The target is a DUF4180 domain-containing protein from Cytophagales.

Target sequence: MNHSLHNINGQVIAELHANGTIIRDAQQFLEIMMNLPADKMVIHQACIDESFFDLRSGLAGEILQKVVNYSRQLGIVGDFSSYESKSLRDFIRESNKSNTVVFVSTLGDALKRLSA

Starting minibinder: MTIYEAIYKYAKKNGLDKSQVYLLIIFAGQLDEEDIEEIEALSDEGMLKVVKEIAEANGNLSDEEVKELIEKYKN

This is the structural model for those sequences.
């Protein structure tokens, strides 16, 4: 799996690198997460199927359950400002109140939130 | 208060684990937008009671049962 490791405040965070979408279901996500050499991972928005951002698909819930069930943390880097769904915006805002799963606009912000 | 705020508030007050929280989030994300709007039009107390019934049912409620809960807690 193509990734970079970042060491921030003694904490190792794996940044996933991909050309386009490689996460299309929760099982693919789990396999990727378990193959990374860190408990904290960052993915870029383009790596994950757009259905993640349609809460009715169930993909976000399934993936986030894997993150929690395996005691991991996830940062998603992207631009979420254009989503019109109130439910999705509300979900992102509430998720961002903790450091378990964060949605941020830059890698730097993701690394800061996951190393806090 | 949004339905997601109510879910997290209920979960914190009642000691739900994170897996239980995300089960509620999955259920809420699959609701019709109209039903979410009606739930969010309830009082904060009413909304928390709706969330409580969803949690007790483990997110296993039909669209009709959700509409019944909305009506039950409108006051």
């Amino acid at each position: 799996m193509n990734h970079s490791l970042h060491n921030i405040n003694g904490q190792v965070i794996a940044e996933l690198h991909a050309n386009g979408t490689i996460i299309r279901d929760a099982q693919q996500f789990l396999e990727i997460m378990m193959n990374l050499p860190a408990d904290k991972m960052v993915i870029h928005q383009a790596c994950i199927d757009e259905s993640f951002f349609d809460l009715r698909s169930g993909l976000a819930g399934e993936i986030l359950q894997k993150v929690v069930n395996y005691s991991r943390q996830l940062g998603i880097v992207g631009d979420f400002s254009s989503y019109e769904s109130k439910s999705l915006r509300d979900f992102i805002r509430e998720s961002n109140k903790s450091n378990t799963v964060v949605f941020v606009s830059t890698l730097g912000d993701a690394l800061k939130r996951l190393s806090a | 208060m949004t339905i997601y705020e109510a879910i997290y508030k209920y979960a914190k007050k009642n000691g739900l684990d994170k897996s239980q929280v995300y089960l509620l989030i999955i259920f809420a994300g699959q609701l019709d937008e109209e039903d979410i709007e009606e739930i969010e039009a309830l009082s904060d107390e009413g909304m928390l009671k709706v969330v409580k019934e969803i949690a007790e049912a483990n997110g296993n409620l039909s669209d009709e049962e959700v509409k019944e809960l909305i009506e039950k807690y409108k006051n």

All structures and binding changes here are computed by a predictive model, not measured.

Q: In binder helix 1, Tyr8 rests against target Glu94; in helix 2, Ser19 grazes target Val68 and Ile25 meets target Phe91. What do the replacements p.Tyr8Trp, p.Ser19Asn and p.Ile25Phe do?

A: They bring a large predicted gain and give the working design. Trp8 hydrogen-bonds to target Glu94's backbone and reaches Ser98, Asn19 settles against target Val68, and Phe25 adds target Glu94. Larger side chains probably fill the interface better, though none earns individual credit.

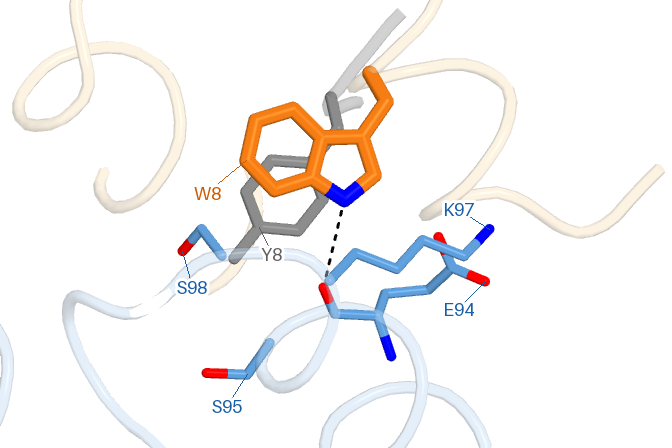
Replacement p.Tyr8Trp near target Glu94 and Ser98, with the old side chain gray, the new orange and target residues blue. These views use one predicted model apiece and draw its polar contacts as dashes; only those that persist from model to model count as bonds in the text.

Q: Trp8 and Asn19 hold those contacts, while Glu40 in helix 3 forms a salt bridge with target Lys86. What about p.Trp8Leu, p.Asn19Phe and p.Glu40Arg?

A: This candidate is predicted to bind far more weakly and is dropped. It cannot be placed reliably, so repulsion from target Lys86 is only a guess.

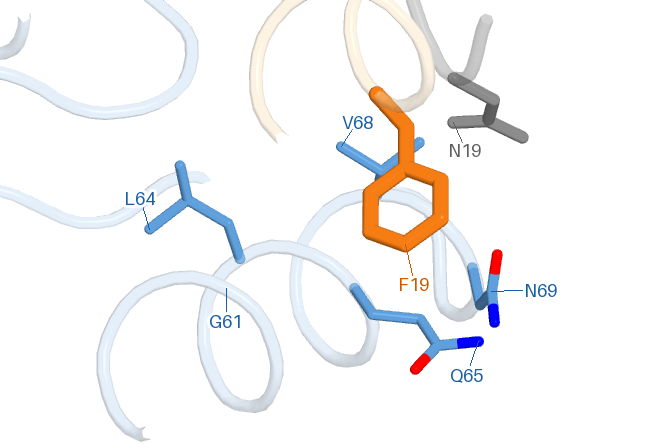
Replacement p.Asn19Phe near target Gln65, Val68 and Asn69.

Q: Ile36 in helix 3 just brushes target Ser87. How does p.Ile36Ala fare?

A: It is a predicted loss, so isoleucine stays. Ala36 makes no lasting target contact, and binder Ile26 loses target Gln65. Isoleucine's bulk may brace the binding helices.

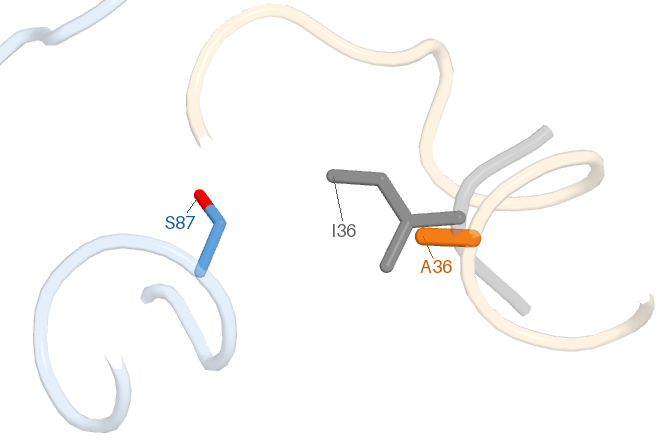
Replacement p.Ile36Ala near target Ser87.

Q: Tyr4 (helix 1), Tyr22 (helix 2) and Glu33 (helix 3) hydrogen-bond to target Ser87, Ser95 and Ser85, respectively. What follows from p.Tyr4Leu, p.Tyr22Leu and p.Glu33Tyr?

A: They are predicted to destabilize the complex greatly and are discarded. No dependable arrangement emerges, possibly because leucine offers neither tyrosine's broad ring nor its hydroxyl.

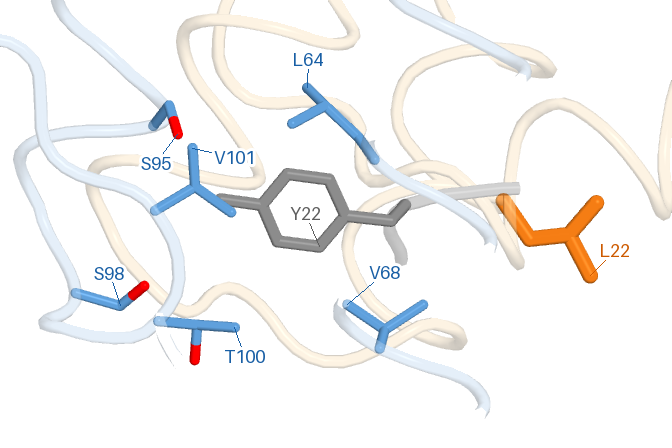
Replacement p.Tyr22Leu, laid onto the earlier pose, near target Leu64 and Ser95.

Q: Trp8 lies against target Glu94 and Ser98. What happens with p.Trp8Arg?

A: The candidate is predicted to bind much more tightly and becomes the working design. Arg8 forms a salt bridge with target Glu94 and contacts Lys97. A positive charge apparently suits this acidic neighbor better than a ring.

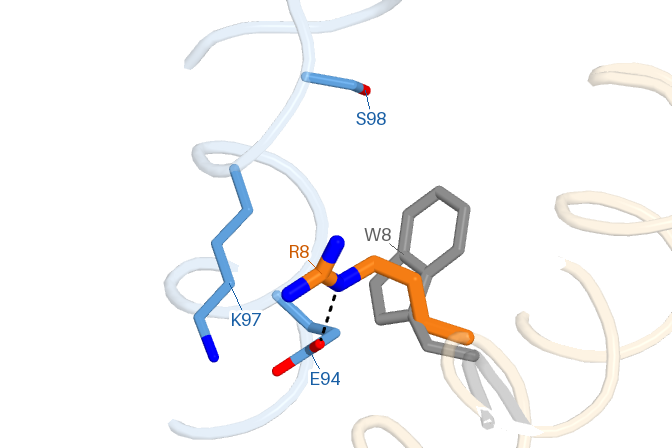
Replacement p.Trp8Arg near target Glu94 and Lys97.

Q: Tyr4 spans target Ser87, Asp90, Phe91 and Glu94, Asn19 meets target Val68, and Gly29 in helix 2 skims target Ser87. What of p.Tyr4Met, p.Asn19Met and p.Gly29Tyr?

A: A large predicted loss rules them out. The binder shifts, Met4 retains only target Glu94, and Tyr29 takes over Tyr4's other partners. The new ring may crowd that site.

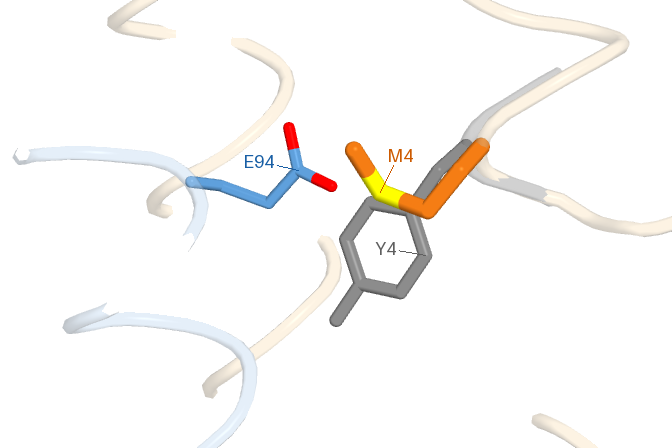
Replacement p.Tyr4Met near target Glu94, with the old binder laid onto the new pose.

Q: Tyr4 and Glu33 hydrogen-bond to target serines, and Phe25 touches target Phe91 and Glu94. How do p.Tyr4Leu, p.Phe25Tyr and p.Glu33Asp compare?

A: They are predicted to be very damaging and are left behind. Tyr25 keeps the same partners, but Leu4 and Asp33 lose the serine bonds, a possible contributor.

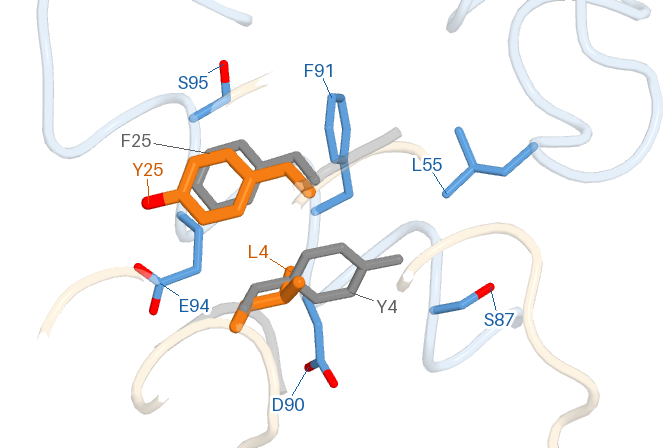
Replacements p.Tyr4Leu and p.Phe25Tyr near target Ser87, Phe91 and Glu94.

Q: Asn19, Phe25 and Glu33 meet target Val68, Phe91 and Ser85, respectively. What comes of p.Asn19Ser, p.Phe25Ile and p.Glu33Asp?

A: Predicted binding is about unchanged, and the working design stands. Ile25 still reaches target Phe91, and Asp33 bonds to target Ser87 as Tyr4 lets go of it. New contacts may offset those lost.

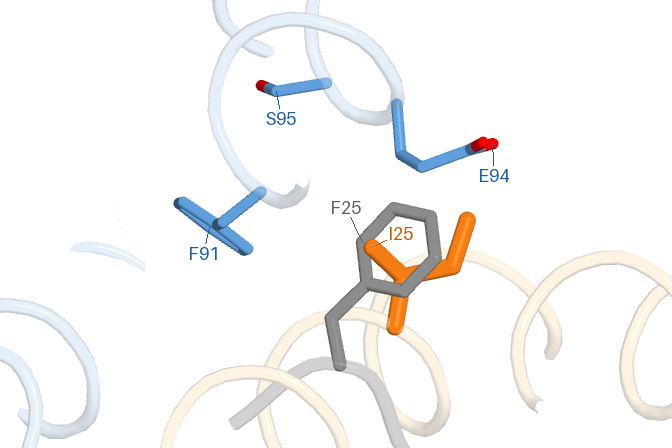
Replacement p.Phe25Ile near target Phe91 and Glu94.

Q: Glu5 in helix 1 pairs with target Lys97 but sits beside the like-charged target Glu94. What does p.Glu5Met do?

A: It is predicted to be tolerated, without gain, and is not kept. Met5 touches target Glu94; losing both an attraction and a repulsion may balance out.

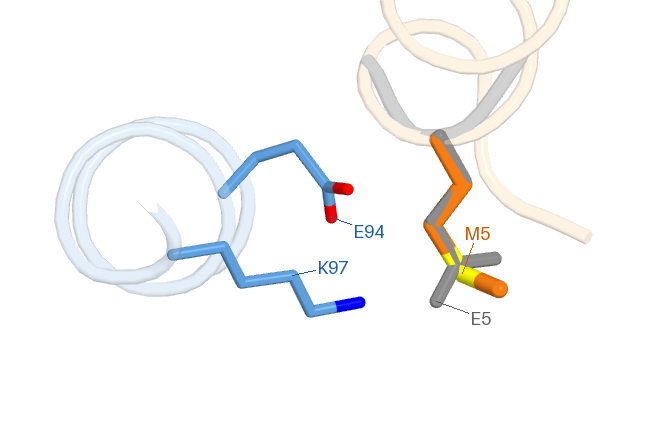
Replacement p.Glu5Met near target Glu94 and Lys97.

Q: Arg8 pairs with target Glu94; in helix 2, Leu23 grazes target Gln65 and Gln30 makes a backbone hydrogen bond with target Arg56. What about p.Arg8Met, p.Leu23Met and p.Gln30Ile?

A: Much weaker binding is predicted, so none is adopted. Met8 touches target Glu94 without a salt bridge, Met23 lacks lasting contact, and Ile30 only skims target Arg56. The lost polar links probably matter.

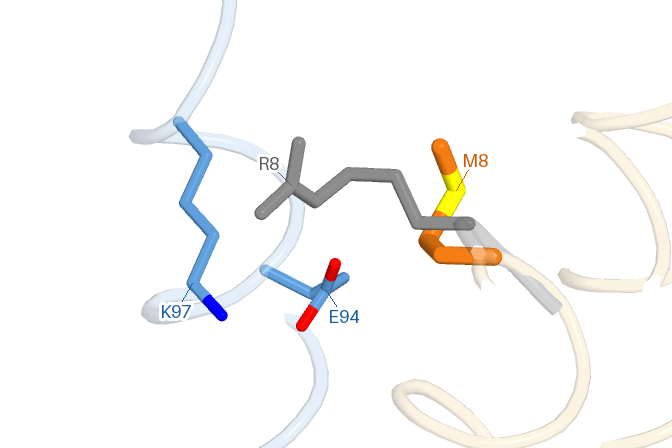
Replacement p.Arg8Met near target Glu94 and Lys97.

Q: Glu5 and Glu40 pair with target Lys97 and Lys86, and Ile26 in helix 2 covers target Gly61 and Gln65. How do p.Glu5Asp, p.Ile26Ala and p.Glu40Met fare?

A: The predicted loss is large, and they are set aside. Asp5 keeps its salt bridge, Met40 cannot form one, and Ala26 reaches only target Gly61. Reduced packing and charge pairing may both contribute.

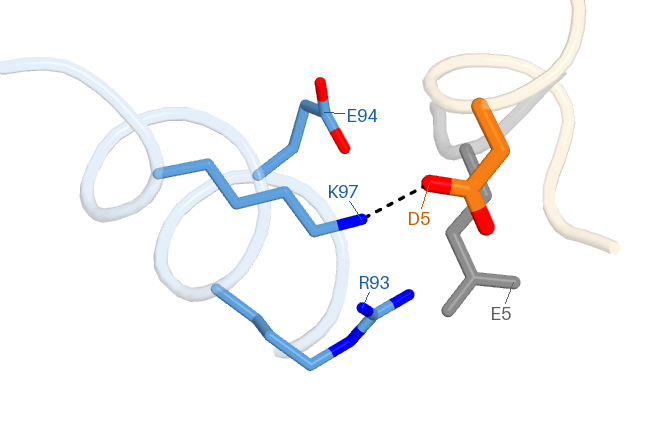
Replacement p.Glu5Asp near target Glu94 and Lys97.

Q: Loop residue Asp32 forms a salt bridge with target Arg56, while Glu53 and Ala55 in binder helix 4 have no regular target partners. What follows from p.Asp32Glu, p.Glu53Lys and p.Ala55His?

A: Together they are predicted to stabilize the complex, and all enter the working design. Glu32 keeps the bridge and also lies against target Arg56. Its extra reach may help, though indirect effects from Lys53 and His55, still without partners, remain possible.

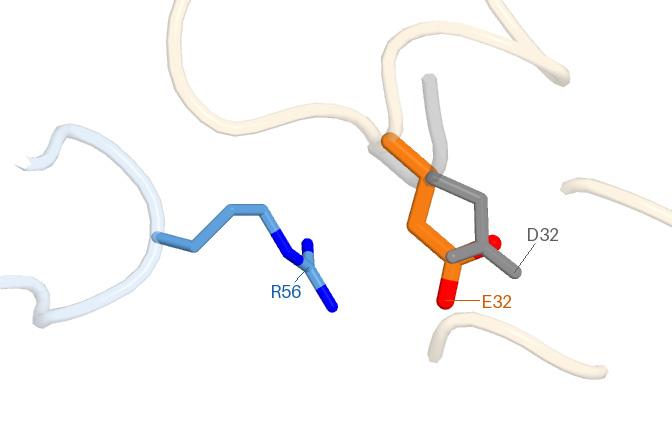
Replacement p.Asp32Glu near target Arg56.

Q: Tyr4 touches target Phe91, Arg8 pairs with target Glu94, and Tyr22 nestles among target Leu64, Val68, Phe91 and Val101. What happens with p.Tyr4Gln, p.Arg8Pro and p.Tyr22Glu?

A: They are predicted to be severely damaging and are rejected. The binder moves, Pro8 loses contact, and Glu22 leaves the hydrophobic patch. That patch probably disfavors charge, and proline may distort helix 1.

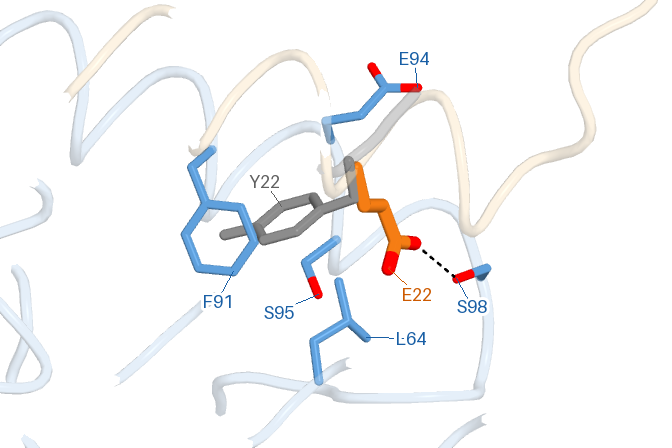
Replacement p.Tyr22Glu near target Ser95 and Ser98, with the old binder laid onto the new pose.

Q: Glu5 now lacks a regular partner, Asn19 meets target Val68, and Glu32 holds target Arg56. What of p.Glu5Asp, p.Asn19Ser and p.Glu32Asp?

A: Predicted binding falls sharply, so the working design stays. Ser19 bonds to target Asn69, but Asp32 scarcely reaches target Arg56. Since Ser19 and Asp32 are tolerated together in an earlier candidate, the contacts do not fully explain the drop.

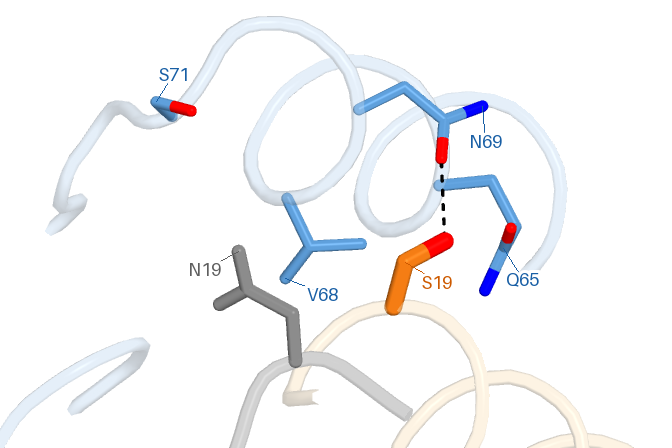
Replacement p.Asn19Ser near target Val68 and Asn69.

Q: Glu33 hydrogen-bonds to target Ser85, Ser87 and the backbone of Lys86. What does p.Glu33Trp do?

A: It is predicted to be neutral and is not carried forward. Trp33 leans against target Lys86 and Ser87, so ring packing may compensate for the hydrogen bonds.

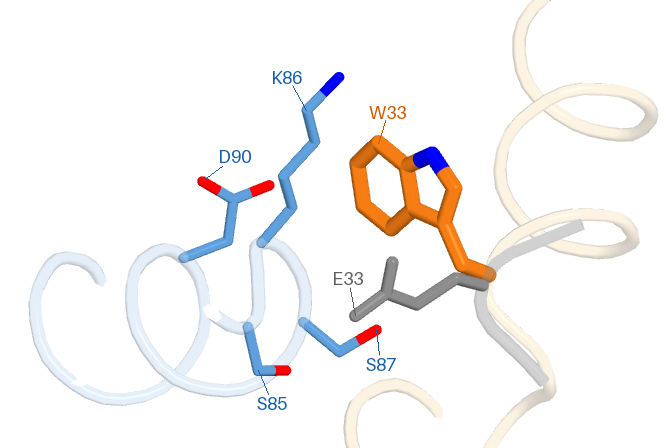
Replacement p.Glu33Trp near target Ser85, Lys86 and Ser87.

Q: Phe27 in helix 2 brushes target Gln65, Gln30 bonds to target Arg56, and Ile36 grazes target Ser87. How do p.Phe27Gln, p.Gln30His and p.Ile36Thr compare?

A: This candidate is a large predicted loss and is dropped. Its placement is uncertain; making two hydrophobic positions polar might loosen the binder's own fold.

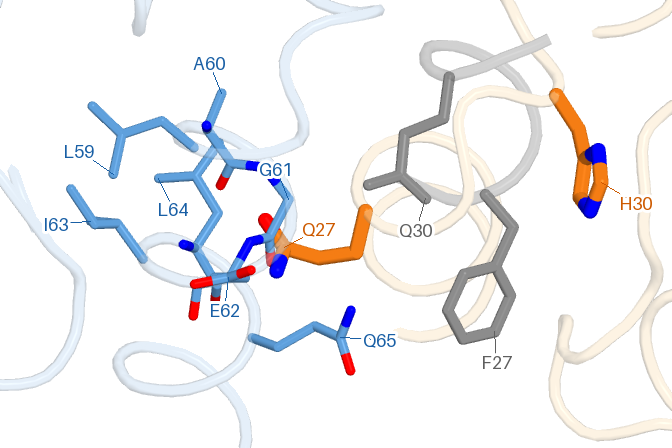
Replacements p.Gln30His and p.Phe27Gln, laid onto the earlier pose, near target Gly61 and Gln65.

Q: Tyr22 occupies the hydrophobic patch, Leu23 contacts target Gln65 and Val68, and Ile26 covers target Gly61, Leu64 and Gln65. What comes of p.Tyr22Leu, p.Leu23Tyr and p.Ile26His?

A: They are predicted to destabilize the complex strongly and are not retained. The binder shifts, His26 bonds to target Gly61's backbone, and Leu22 lacks the hydrogen bond to target Ser95 and contact with Val101. The reshaped helix face probably fits less well.

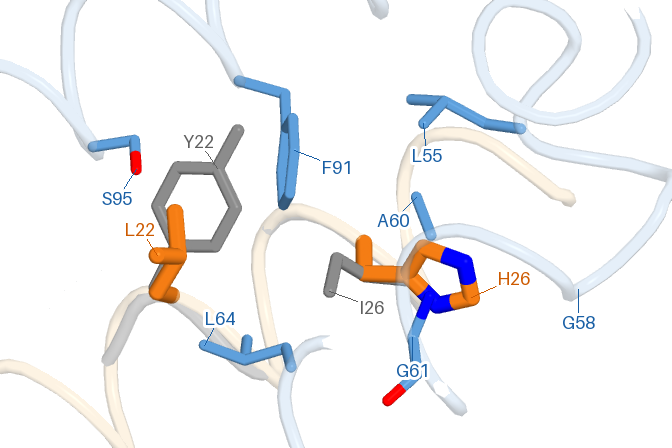
Replacements p.Tyr22Leu and p.Ile26His near target Gly61 and Phe91, with the old binder laid onto the new pose.

Q: Asp63 in binder helix 5 also forms a salt bridge with target Arg56. What about p.Asp63Trp?

A: It is predicted to bind more weakly, so aspartate remains. Trp63 finds no lasting target partner, suggesting that the charge pair contributes.

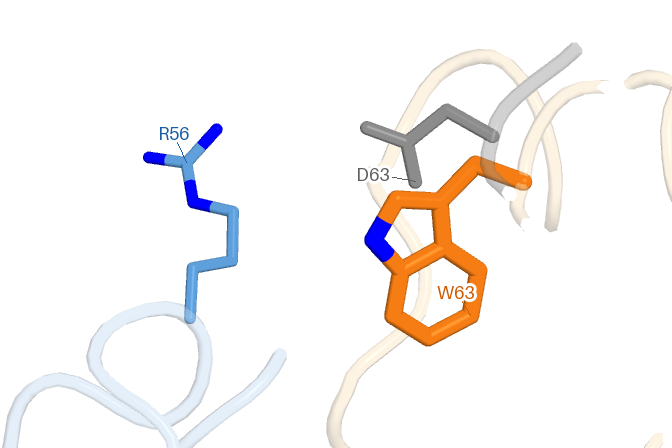
Replacement p.Asp63Trp near target Arg56.

The best design overall carries p.Tyr8Arg, p.Ser19Asn, p.Ile25Phe, p.Asp32Glu, p.Glu53Lys and p.Ala55His. Its interface is confidently modelled, and it is predicted to bind far more tightly than the start.

Final sequence: MTIYEAIRKYAKKNGLDKNQVYLLFIFAGQLEEEDIEEIEALSDEGMLKVVKKIHEANGNLSDEEVKELIEKYKN

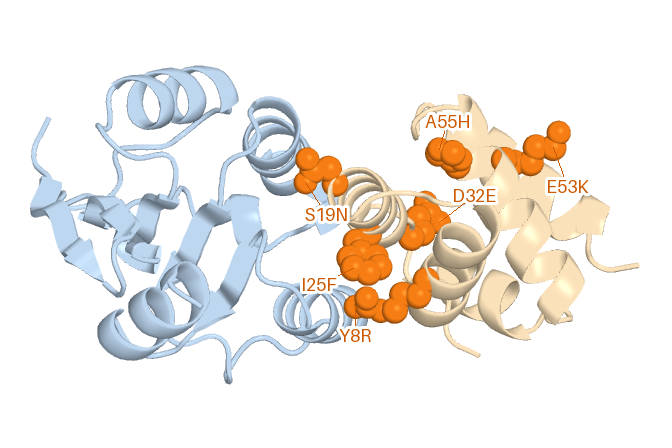
The final complex, with the target pale blue, the binder pale orange and changed side chains as orange spheres.

The predictions favor Arg8 opposite target Glu94, and acidic side chains, Glu32 and Asp63, around target Arg56. They favor keeping Tyr22 in the target's hydrophobic patch, hydrogen-bonded to target Ser95 and flanked by nonpolar Leu23 and Ile26, with Tyr4 against target Phe91, although this evidence comes from combined replacements. Binder positions 5 and 33 allow some variety. The predictions argue against shrinking Ile36, giving up the charge at 63, and combinations that remove the interface tyrosines or put polar residues on the hydrophobic face of helix 2.